# Substitutions in a nanobody against a Hahella polyketide synthase protein

The surface this nanobody covers is a patch of helices and adjoining loops, where charged side chains lie beside hydrophobic ones and exposed backbone. It belongs to a Hahella protein annotated as "polyketide synthase modules and related protein", and the sequence used may be a single domain of it.

Target sequence: MKLEKEYIVSFILDRASELTKTSREQLIGDTALASIGVDSLYAVLICGRLEDHFGIEIEPILMFEHRTANEVADALLKMAQPV

Starting nanobody: QVQLVESGGGSVQAGGSLRLSCAASGSSRSPDSMGWYRQAPGKQRELVAAINIDGVINYADFVKGRFTISRDNAKNTVYLQMNSLKPEDTAVYYCKANYLPARNPWISYKYWGQGTQVTVSS

Predicted complex (target, then binder):
């Protein structure tokens, strides 16, 4: 299976929902993560979950440089260039 | 306790091939992801390839199609087929497995193998 944007976005939003206790249905790819309570600690936790689920290394700065799950996913896909 | 057993390392001439295997035991659960890292003397450990339980694969840029990772979920085993080996591929290769338990979604368990030496001579 290919690494796809929608998969990454859904994964991030699921983790954000769990951490912030926000209803998952209220979250979309363009939701500003800070606006629902994703602080720097939560961003590091989400980054770690991404790393462990996909088996990759992600610089935590990516979670801080991007405001939305869509933006993070785009950045991750750019890093995971095709083989 | 989860244990990772690596095999398949050794010495080969440049242009040759090796196949690494890593079996995870000690848990009834499959790892959420498995992969290979390498560390050459005086360098930091770096990702080579990873594959997750859904079959999503990542390769480091330096692989450039020379290596292929695969996974047998029934055996909790990951393989790395290494072709067109170069002296620069000489390193200790480590298997890594990550488990994300459903009961505590904020904890992951990370396990490393002992490493297997790969030496590629000119």
């Amino acid at each position: 299976m290919k690494l796809e944007k929608e998969y990454i976005v859904s994964f991030i939003l699921d983790r954000a929902s769990e951490l912030t206790k926000t209803s998952r249905e209220q979250l979309i790819g363009d939701t500003a993560l800070a606006s629902i309570g994703v602080d720097s600690l939560y961003a590091v936790l989400i980054c770690g979950r991404l790393e462990d689920h996909f088996g990759i290394e992600i610089e935590p700065i990516l979670m801080f440089e991007h405001r939305t799950a869509n933006e993070v996913a785009d950045a991750l896909l750019k890093m995971a260039q095709p083989v | 306790q989860v244990q990772l057993v690596e095999s398949g390392g050794g010495s080969v001439q440049a242009g040759g091939s090796l196949r690494l295997s890593c079996a995870a035991s000690g848990s009834s659960r499959s790892p959420d992801s498995m992969g290979w890292y390498r560390q050459a003397p005086g360098k930091q450990r770096e990702l080579v390839a990873a594959i997750n339980i859904d079959g999503v694969i990542n390769y480091a840029d330096f692989v450039k199609g020379r290596f292929t990772i695969s996974r047998d979920n029934a055996k909790n085993t990951v393989y790395l087929q290494m072709n067109s080996l170069k002296p620069e591929d000489t390193a200790v290769y480590y298997c890594k497995a990550n488990y994300l338990p459903a009961r505590n979604p904020w904890i992951s368990y990370k396990y490393w193998g002992q490493g297997t030496q790969v030496t590629v001579s000119s």

Every structure and every effect on binding here is computed rather than measured. Each trial changes the baseline, meaning the best binder so far, and is compared with it. Numbering runs sequentially along each chain, not by an antibody scheme; CDR1, CDR2 and CDR3 are the binder's variable loops.

## Ser33→Thr + Asp54→Asn + Gly55→Asp

In CDR1, Ser33 hydrogen-bonds to the backbone of target Asp52. In CDR2, Asp54 bonds to target Tyr7, and Gly55 pairs backbone to backbone with target Met1. Is replacing all three expected to increase affinity?

No; a decrease is expected, and the binder cannot be placed reliably. Glycine may allow a turn that aspartate strains, but any of the substitutions could be responsible.

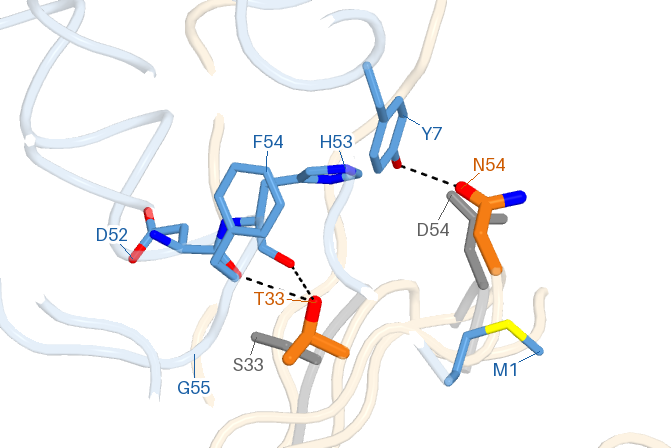
Ser33→Thr and Asp54→Asn near target Tyr7 and Asp52, with old side chains gray, new ones orange and target residues blue. Here and below, any dashes link polar atoms that lie close in one sampled model; a bond that most other predictions lack is treated as absent in the text.

## Leu100→Ile

Leu100, in CDR3, rests against target Arg49, Asp52 and His53. If we introduce isoleucine, should we expect the binder to improve?

No, expect no meaningful change, so leucine stays. Isoleucine touches the same residues, suggesting that this spot accepts either branching pattern in a hydrophobic side chain.

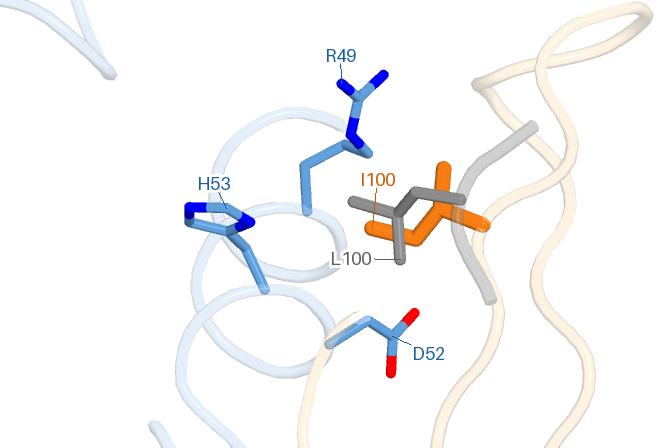
Leu100→Ile beside target Arg49, Asp52 and His53.

## Leu100→Pro + Ser108→Asp

Both CDR3 residues touch target Asp52, Ser108 through a hydrogen bond. With proline and aspartate in their places, would the complex be more or less stable?

Probably less stable, by the prediction, and no dependable binding arrangement emerges. The new aspartate may repel target Asp52, or proline may distort the loop.

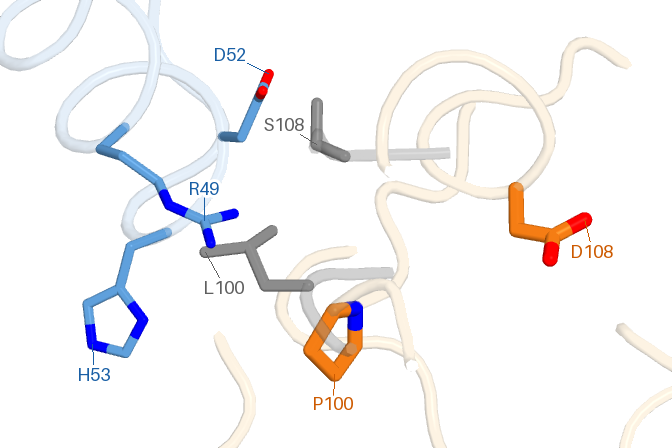
Leu100→Pro + Ser108→Asp overlaid on the baseline pose, with target Arg49, Asp52 and His53.

## Pro101→Trp

Pro101, in CDR3, only grazes target Arg49. Is tryptophan here expected to increase affinity?

No; affinity is expected to fall. The binder's position becomes uncertain, so contacts cannot explain why. Perhaps the bulky ring lacks room.

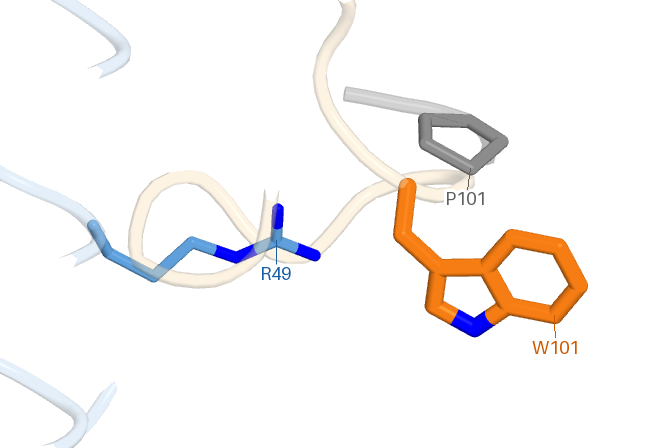
Pro101→Trp overlaid on the baseline pose, near target Arg49.

## Asp54→Phe + Ile57→Leu + Ser108→Asp

The binder's Asp54 and Ser108 hydrogen-bond to target Tyr7 and Asp52 respectively, while CDR2's Ile57 brushes target Met1. Should we expect these substitutions to improve the binder?

No, expect a large decline, with no trustworthy placement. Phenylalanine's side chain cannot keep the hydrogen bond, and the new aspartate would again face an acid; both plausibly contribute.

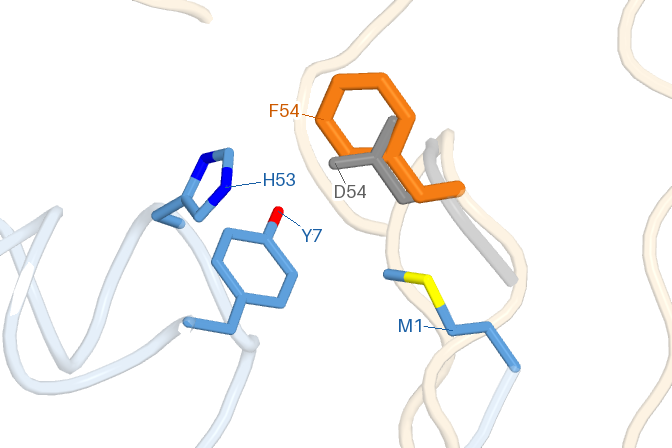
Asp54→Phe overlaid on the baseline pose, with target Met1, Tyr7 and His53.

## Asp54→Arg + Asn58→Asp + Ser108→Thr

The same hydrogen-bonding positions now change alongside CDR2's Asn58, which lies against target Ile56. Would the complex be more or less stable?

Far less stable, the prediction says, and it settles on no clear pose. A charge beside hydrophobic target Ile56 could be costly, as could the long arginine, but their effects are not separated.

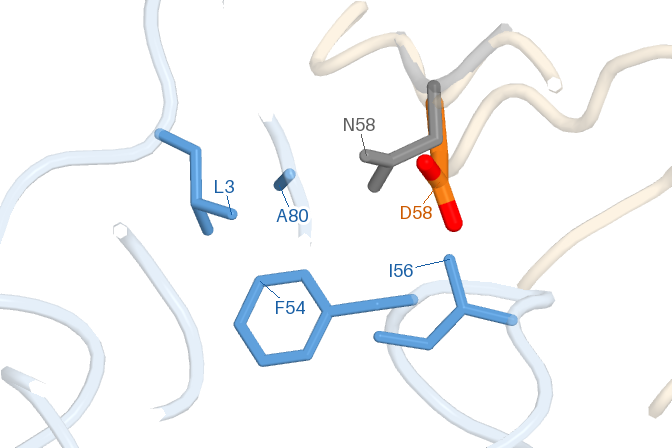
Asn58→Asp overlaid on the baseline pose, with target Leu3, Phe54, Ile56 and Ala80.

## Ile57→Leu + Leu100→Asp + Trp106→Lys

Binder Ile57 skims target Met1. In CDR3, Leu100 meets target Arg49, Asp52 and His53, and Trp106 covers target Arg15, Glu18 and Leu19. Is this combination expected to raise affinity?

No; a decrease is expected, and the binding mode is unresolved. Trading two hydrophobic side chains for charged ones may remove useful packing.

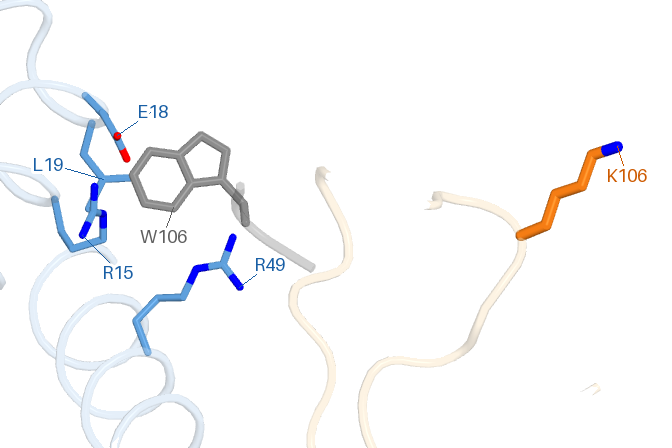
Trp106→Lys overlaid on the baseline pose, with target Arg15, Glu18, Leu19 and Arg49.

## Ile57→Thr + Asn58→Ile + Ser108→Gly

Binder Ile57 hardly reaches target Met1, binder Asn58 leans on target Ile56, and binder Ser108 bonds to target Asp52. If we introduce threonine, isoleucine and glycine, should we expect improvement?

Yes, improvement is expected, and this design replaces the starting nanobody as the baseline. Thr57 makes a backbone hydrogen bond with target Met1, and Ile58 nestles among target Leu3, Ile56 and Ala80. Binder Ser33 gains a bond to the backbone of target Gly55, while Gly108 gives up serine's hydrogen bond. Isoleucine looks well matched to its hydrophobic neighbours, though no single substitution can take the credit.

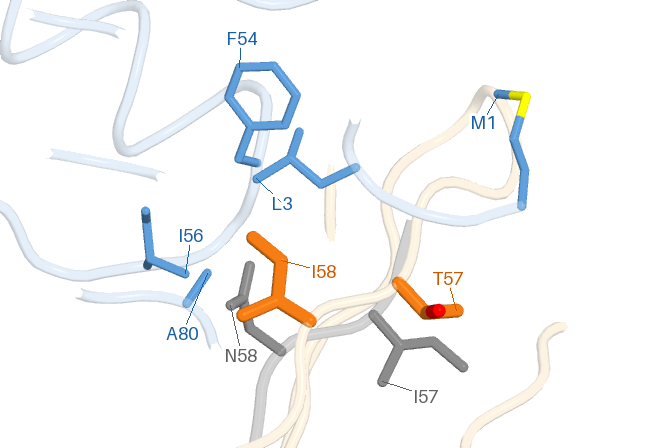
Asn58→Ile and Ile57→Thr with target Met1, Leu3, Ile56 and Ala80.

## Asn52→Leu + Tyr59→Trp

In CDR2, Asn52 hydrogen-bonds to the backbone and side chain of target His53, and Tyr59 lightly touches target Gln81. With leucine and tryptophan, would the complex be more or less stable?

It is predicted to be far less stable, with no reliable pose. Leucine may leave polar target groups without a partner, although the larger tryptophan could also interfere.

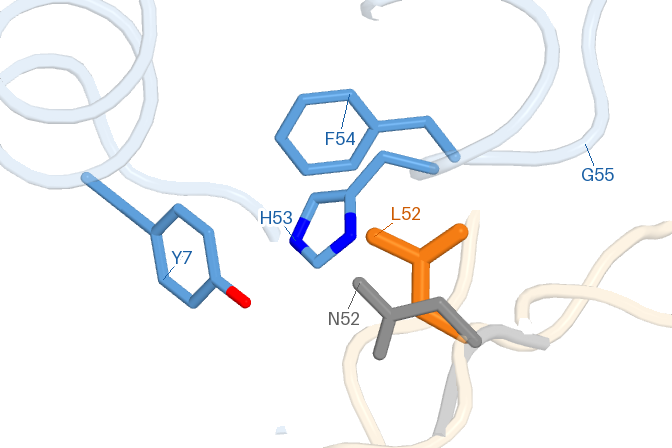
Asn52→Leu overlaid on the baseline pose, with target Tyr7, His53, Phe54 and Gly55.

## Gly108→Ser

Binder Gly108 makes only glancing contact with target Asp52. Is restoring serine expected to increase affinity?

Yes, a large increase is expected, and Ser108 joins Thr57 and Ile58 in the baseline. The hydrogen bond to target Asp52 returns, while binder Trp106 loses its packing against target Arg15, Leu19 and Arg49. A small hydroxyl donor seems to suit the carboxylate, which implies that the earlier gain comes despite the glycine.

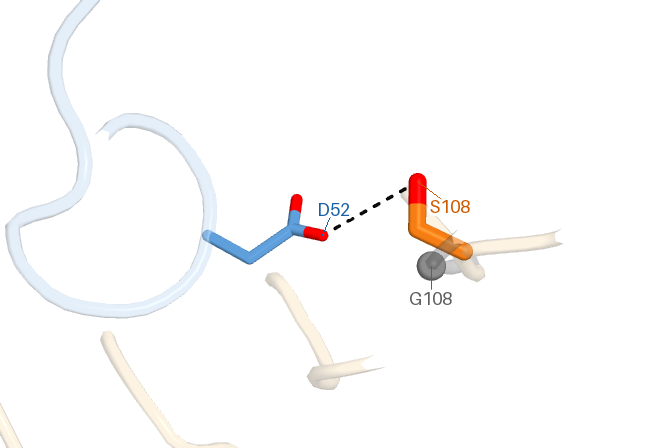
Gly108→Ser beside target Asp52.

## Asp32→Glu + Arg103→Leu + Ser108→Gly

CDR1's Asp32 just reaches target Asp52 and His53. In CDR3, Arg103 has no consistent contact and Ser108 bonds to target Asp52. Should we expect changing all three to help?

No, expect no meaningful change; the baseline stands. Glu32 lies against target Asp52 and His53 and hydrogen-bonds to the histidine, and binder Trp106 recovers its packing. These gains may offset the lost serine bond.

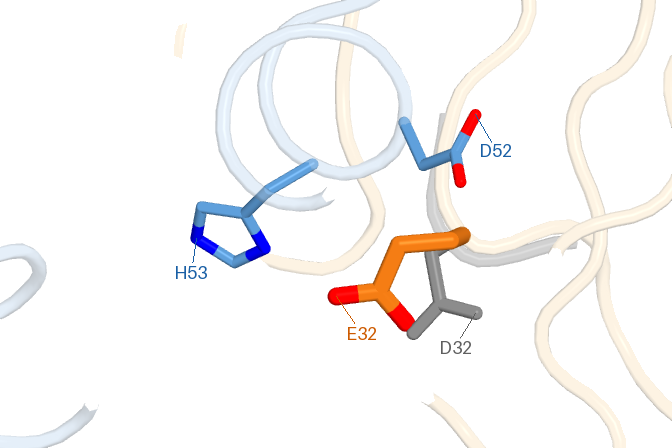
Asp32→Glu beside target Asp52 and His53.

## Ile58→Val

Binder Ile58 now sits among target Leu3, Phe54, Ile56 and Ala80. If valine went in, would the complex be more or less stable?

Far less stable, as modelled. Valine keeps the other neighbours but misses target Phe54, and binder Asn52 loses a hydrogen bond to target Tyr7. So large a penalty for one carbon suggests that this hydrophobic hollow needs to be filled closely.

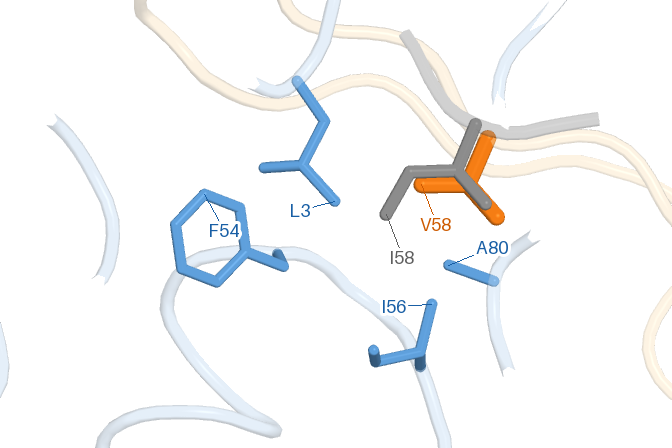
Ile58→Val among target Leu3, Phe54, Ile56 and Ala80.

## Asp32→Glu + Pro101→Asp

Both binder residues make marginal contact, Asp32 with target Asp52 and His53, and Pro101 with target Arg49 and Asp52. Is this pair expected to increase affinity?

Yes, an increase is expected, and both enter the baseline. Glu32 again meets target Asp52 and bonds to target His53, while Asp101 has no lasting contact. Binder Asn52 gains a bond to the same histidine, and binder Trp106 regains target Arg15 and Leu19. Packing is lost between binder Ser33 and target Phe54, and between binder Leu100 and target Arg49. Glutamate's extra reach is a plausible cause, but it is not tested alone.

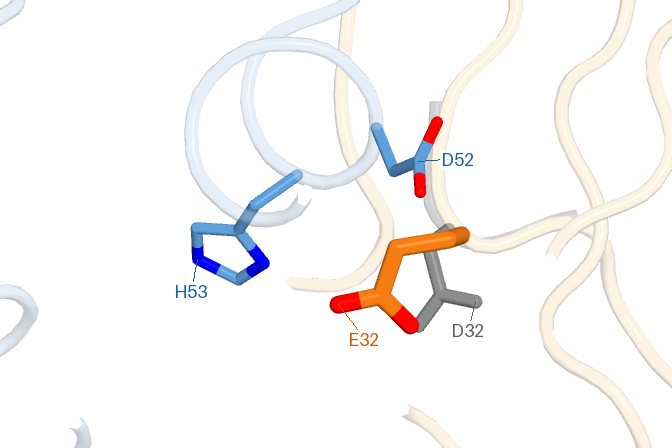
Asp32→Glu with target Asp52 and His53.

## Ala50→Leu

Ala50, in CDR2, lies against target Gly55. If we introduce leucine, should we expect a better binder?

No, expect a decline. Leucine contacts target Phe54 instead. Some contacts form elsewhere, but binder Ser33 loses its bond to target Gly55, framework Arg45 its salt bridge to target Glu57, and binder Ile58 its contact with target Ile56. The added bulk probably shifts a closely fitted surface.

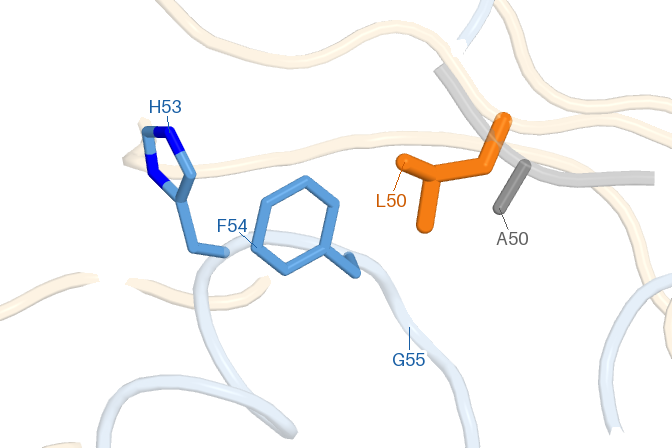
Ala50→Leu near target His53, Phe54 and Gly55.

## Ser33→Ala

Binder Ser33 hydrogen-bonds to the backbone of target Asp52 and Gly55. With alanine there, would the complex be more or less stable?

About equally stable, by the prediction, so serine stays. Alanine only skims that stretch, but binder Asn98 picks up a bond to the backbone of target Asp52, and binder Pro105's backbone bonds to target Arg49. Such adjustments may compensate for the missing hydroxyl.

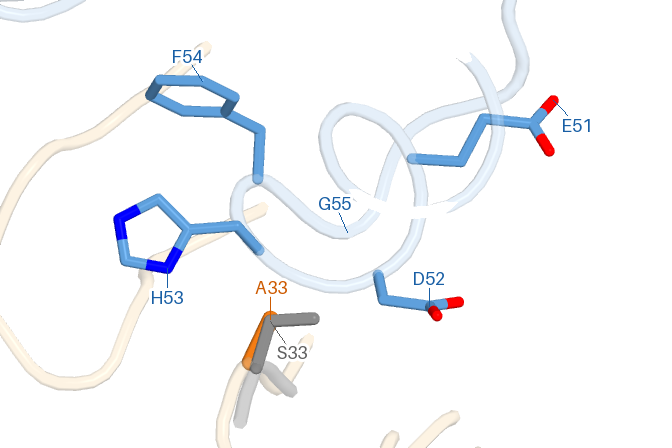
Ser33→Ala beside target Glu51 through Gly55.

## Lys96→Arg

Lys96, at the base of CDR3, scarcely touches target Glu57. Is arginine expected to increase affinity?

No; no change is expected, and lysine is kept. Arginine does form a salt bridge with target Glu57. It may add little because binder Arg45 already pairs with that charge.

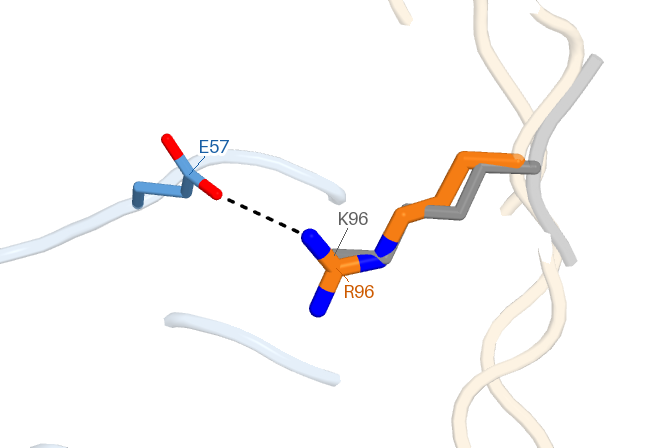
Lys96→Arg beside target Glu57.

## Asp54→Asn + Val56→Ser + Leu100→Ser

Binder Asp54 bonds to and rests on target Tyr7, CDR2's Val56 fits among target Met1, Leu3, Tyr7 and Phe54, and binder Leu100 touches target Asp52. Should we expect these substitutions to bring improvement?

No, expect a decline. Asn54 keeps the hydrogen bond but not the packing, Ser56 loses target Met1 and Phe54, and Ser100 makes no persistent contact. New polar contacts, including a salt bridge from binder Glu32 to target Arg49, apparently fail to repay the lost packing.

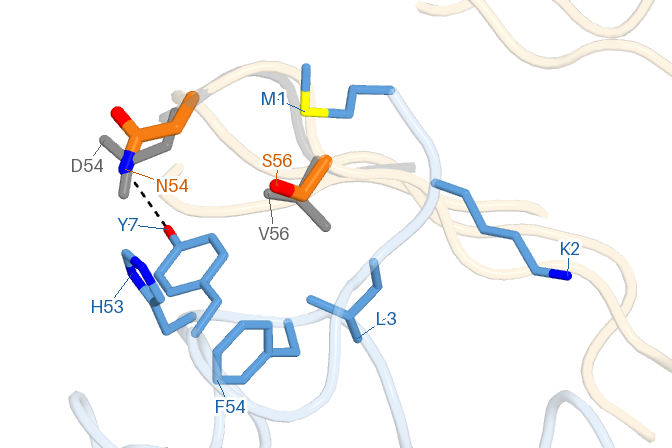
Val56→Ser and Asp54→Asn with target Met1, Leu3, Tyr7 and Phe54.

## Val56→Pro + Thr57→Leu

Binder Val56 occupies that same hydrophobic cluster, while Thr57 holds the backbone of target Met1 through its own backbone and its hydroxyl. With proline and leucine, would the complex be more or less stable?

The modelled complex is far less stable. Pro56 misses target Phe54, Leu57 keeps only the backbone bond, and binder Gly55 loses its bond to target Met1. Framework Asp61 also leaves target Pro82. The pair likely disturbs how CDR2 lines up with the target's N-terminus.

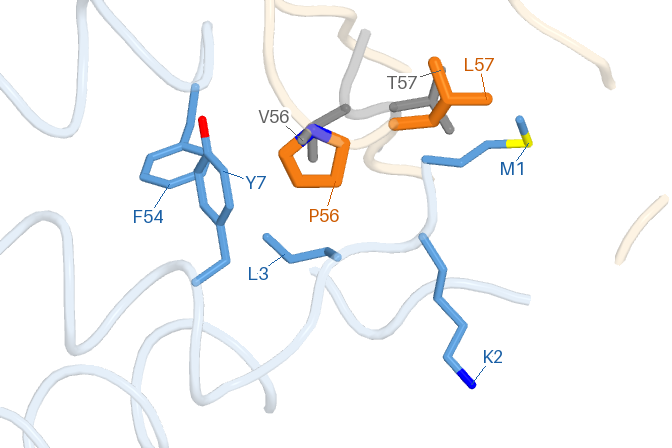
Val56→Pro + Thr57→Leu with target Met1, Leu3, Tyr7 and Phe54.

## The resulting design

The best design overall carries Asp32→Glu + Ile57→Thr + Asn58→Ile + Pro101→Asp and has the original Ser108. Its interface is confidently modelled, and it is predicted to bind far better than the starting nanobody.

Final sequence: QVQLVESGGGSVQAGGSLRLSCAASGSSRSPESMGWYRQAPGKQRELVAAINIDGVTIYADFVKGRFTISRDNAKNTVYLQMNSLKPEDTAVYYCKANYLDARNPWISYKYWGQGTQVTVSS

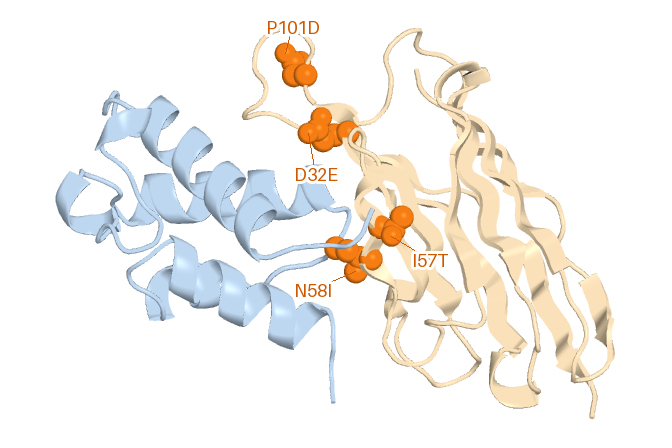
The whole complex, with the target pale blue, the binder pale orange and side chains that differ from the start as orange spheres.

## What this target wants

The predictions favor a CDR2 fitted closely to the hydrophobic patch around target Leu3 and Phe54. The clearest preferences are for isoleucine over valine at binder position 58 and small alanine over leucine at 50. Evidence from combined substitutions also supports hydrophobic Val56, polar Asn52 and Asp54 facing target His53 and Tyr7, and binder Gly55 and Thr57 along the backbone of target Met1.

Around target Asp52 and His53, the predictions favor well-placed hydrogen bonds, most clearly from binder Ser108 and possibly from Glu32, whose gain comes paired with Asp101. Binder position 100 accepts leucine or isoleucine. The binder's Trp106 adds packing and its Lys110 a salt bridge to target Asp52, though neither is tested alone.

The changes to avoid, by these predictions, are added bulk at binder positions 50 and 101, a smaller side chain at 58 and, less certainly, an acid at 108 or polar replacements for the hydrophobic contacts. An extra salt bridge to target Glu57 brings no predicted benefit.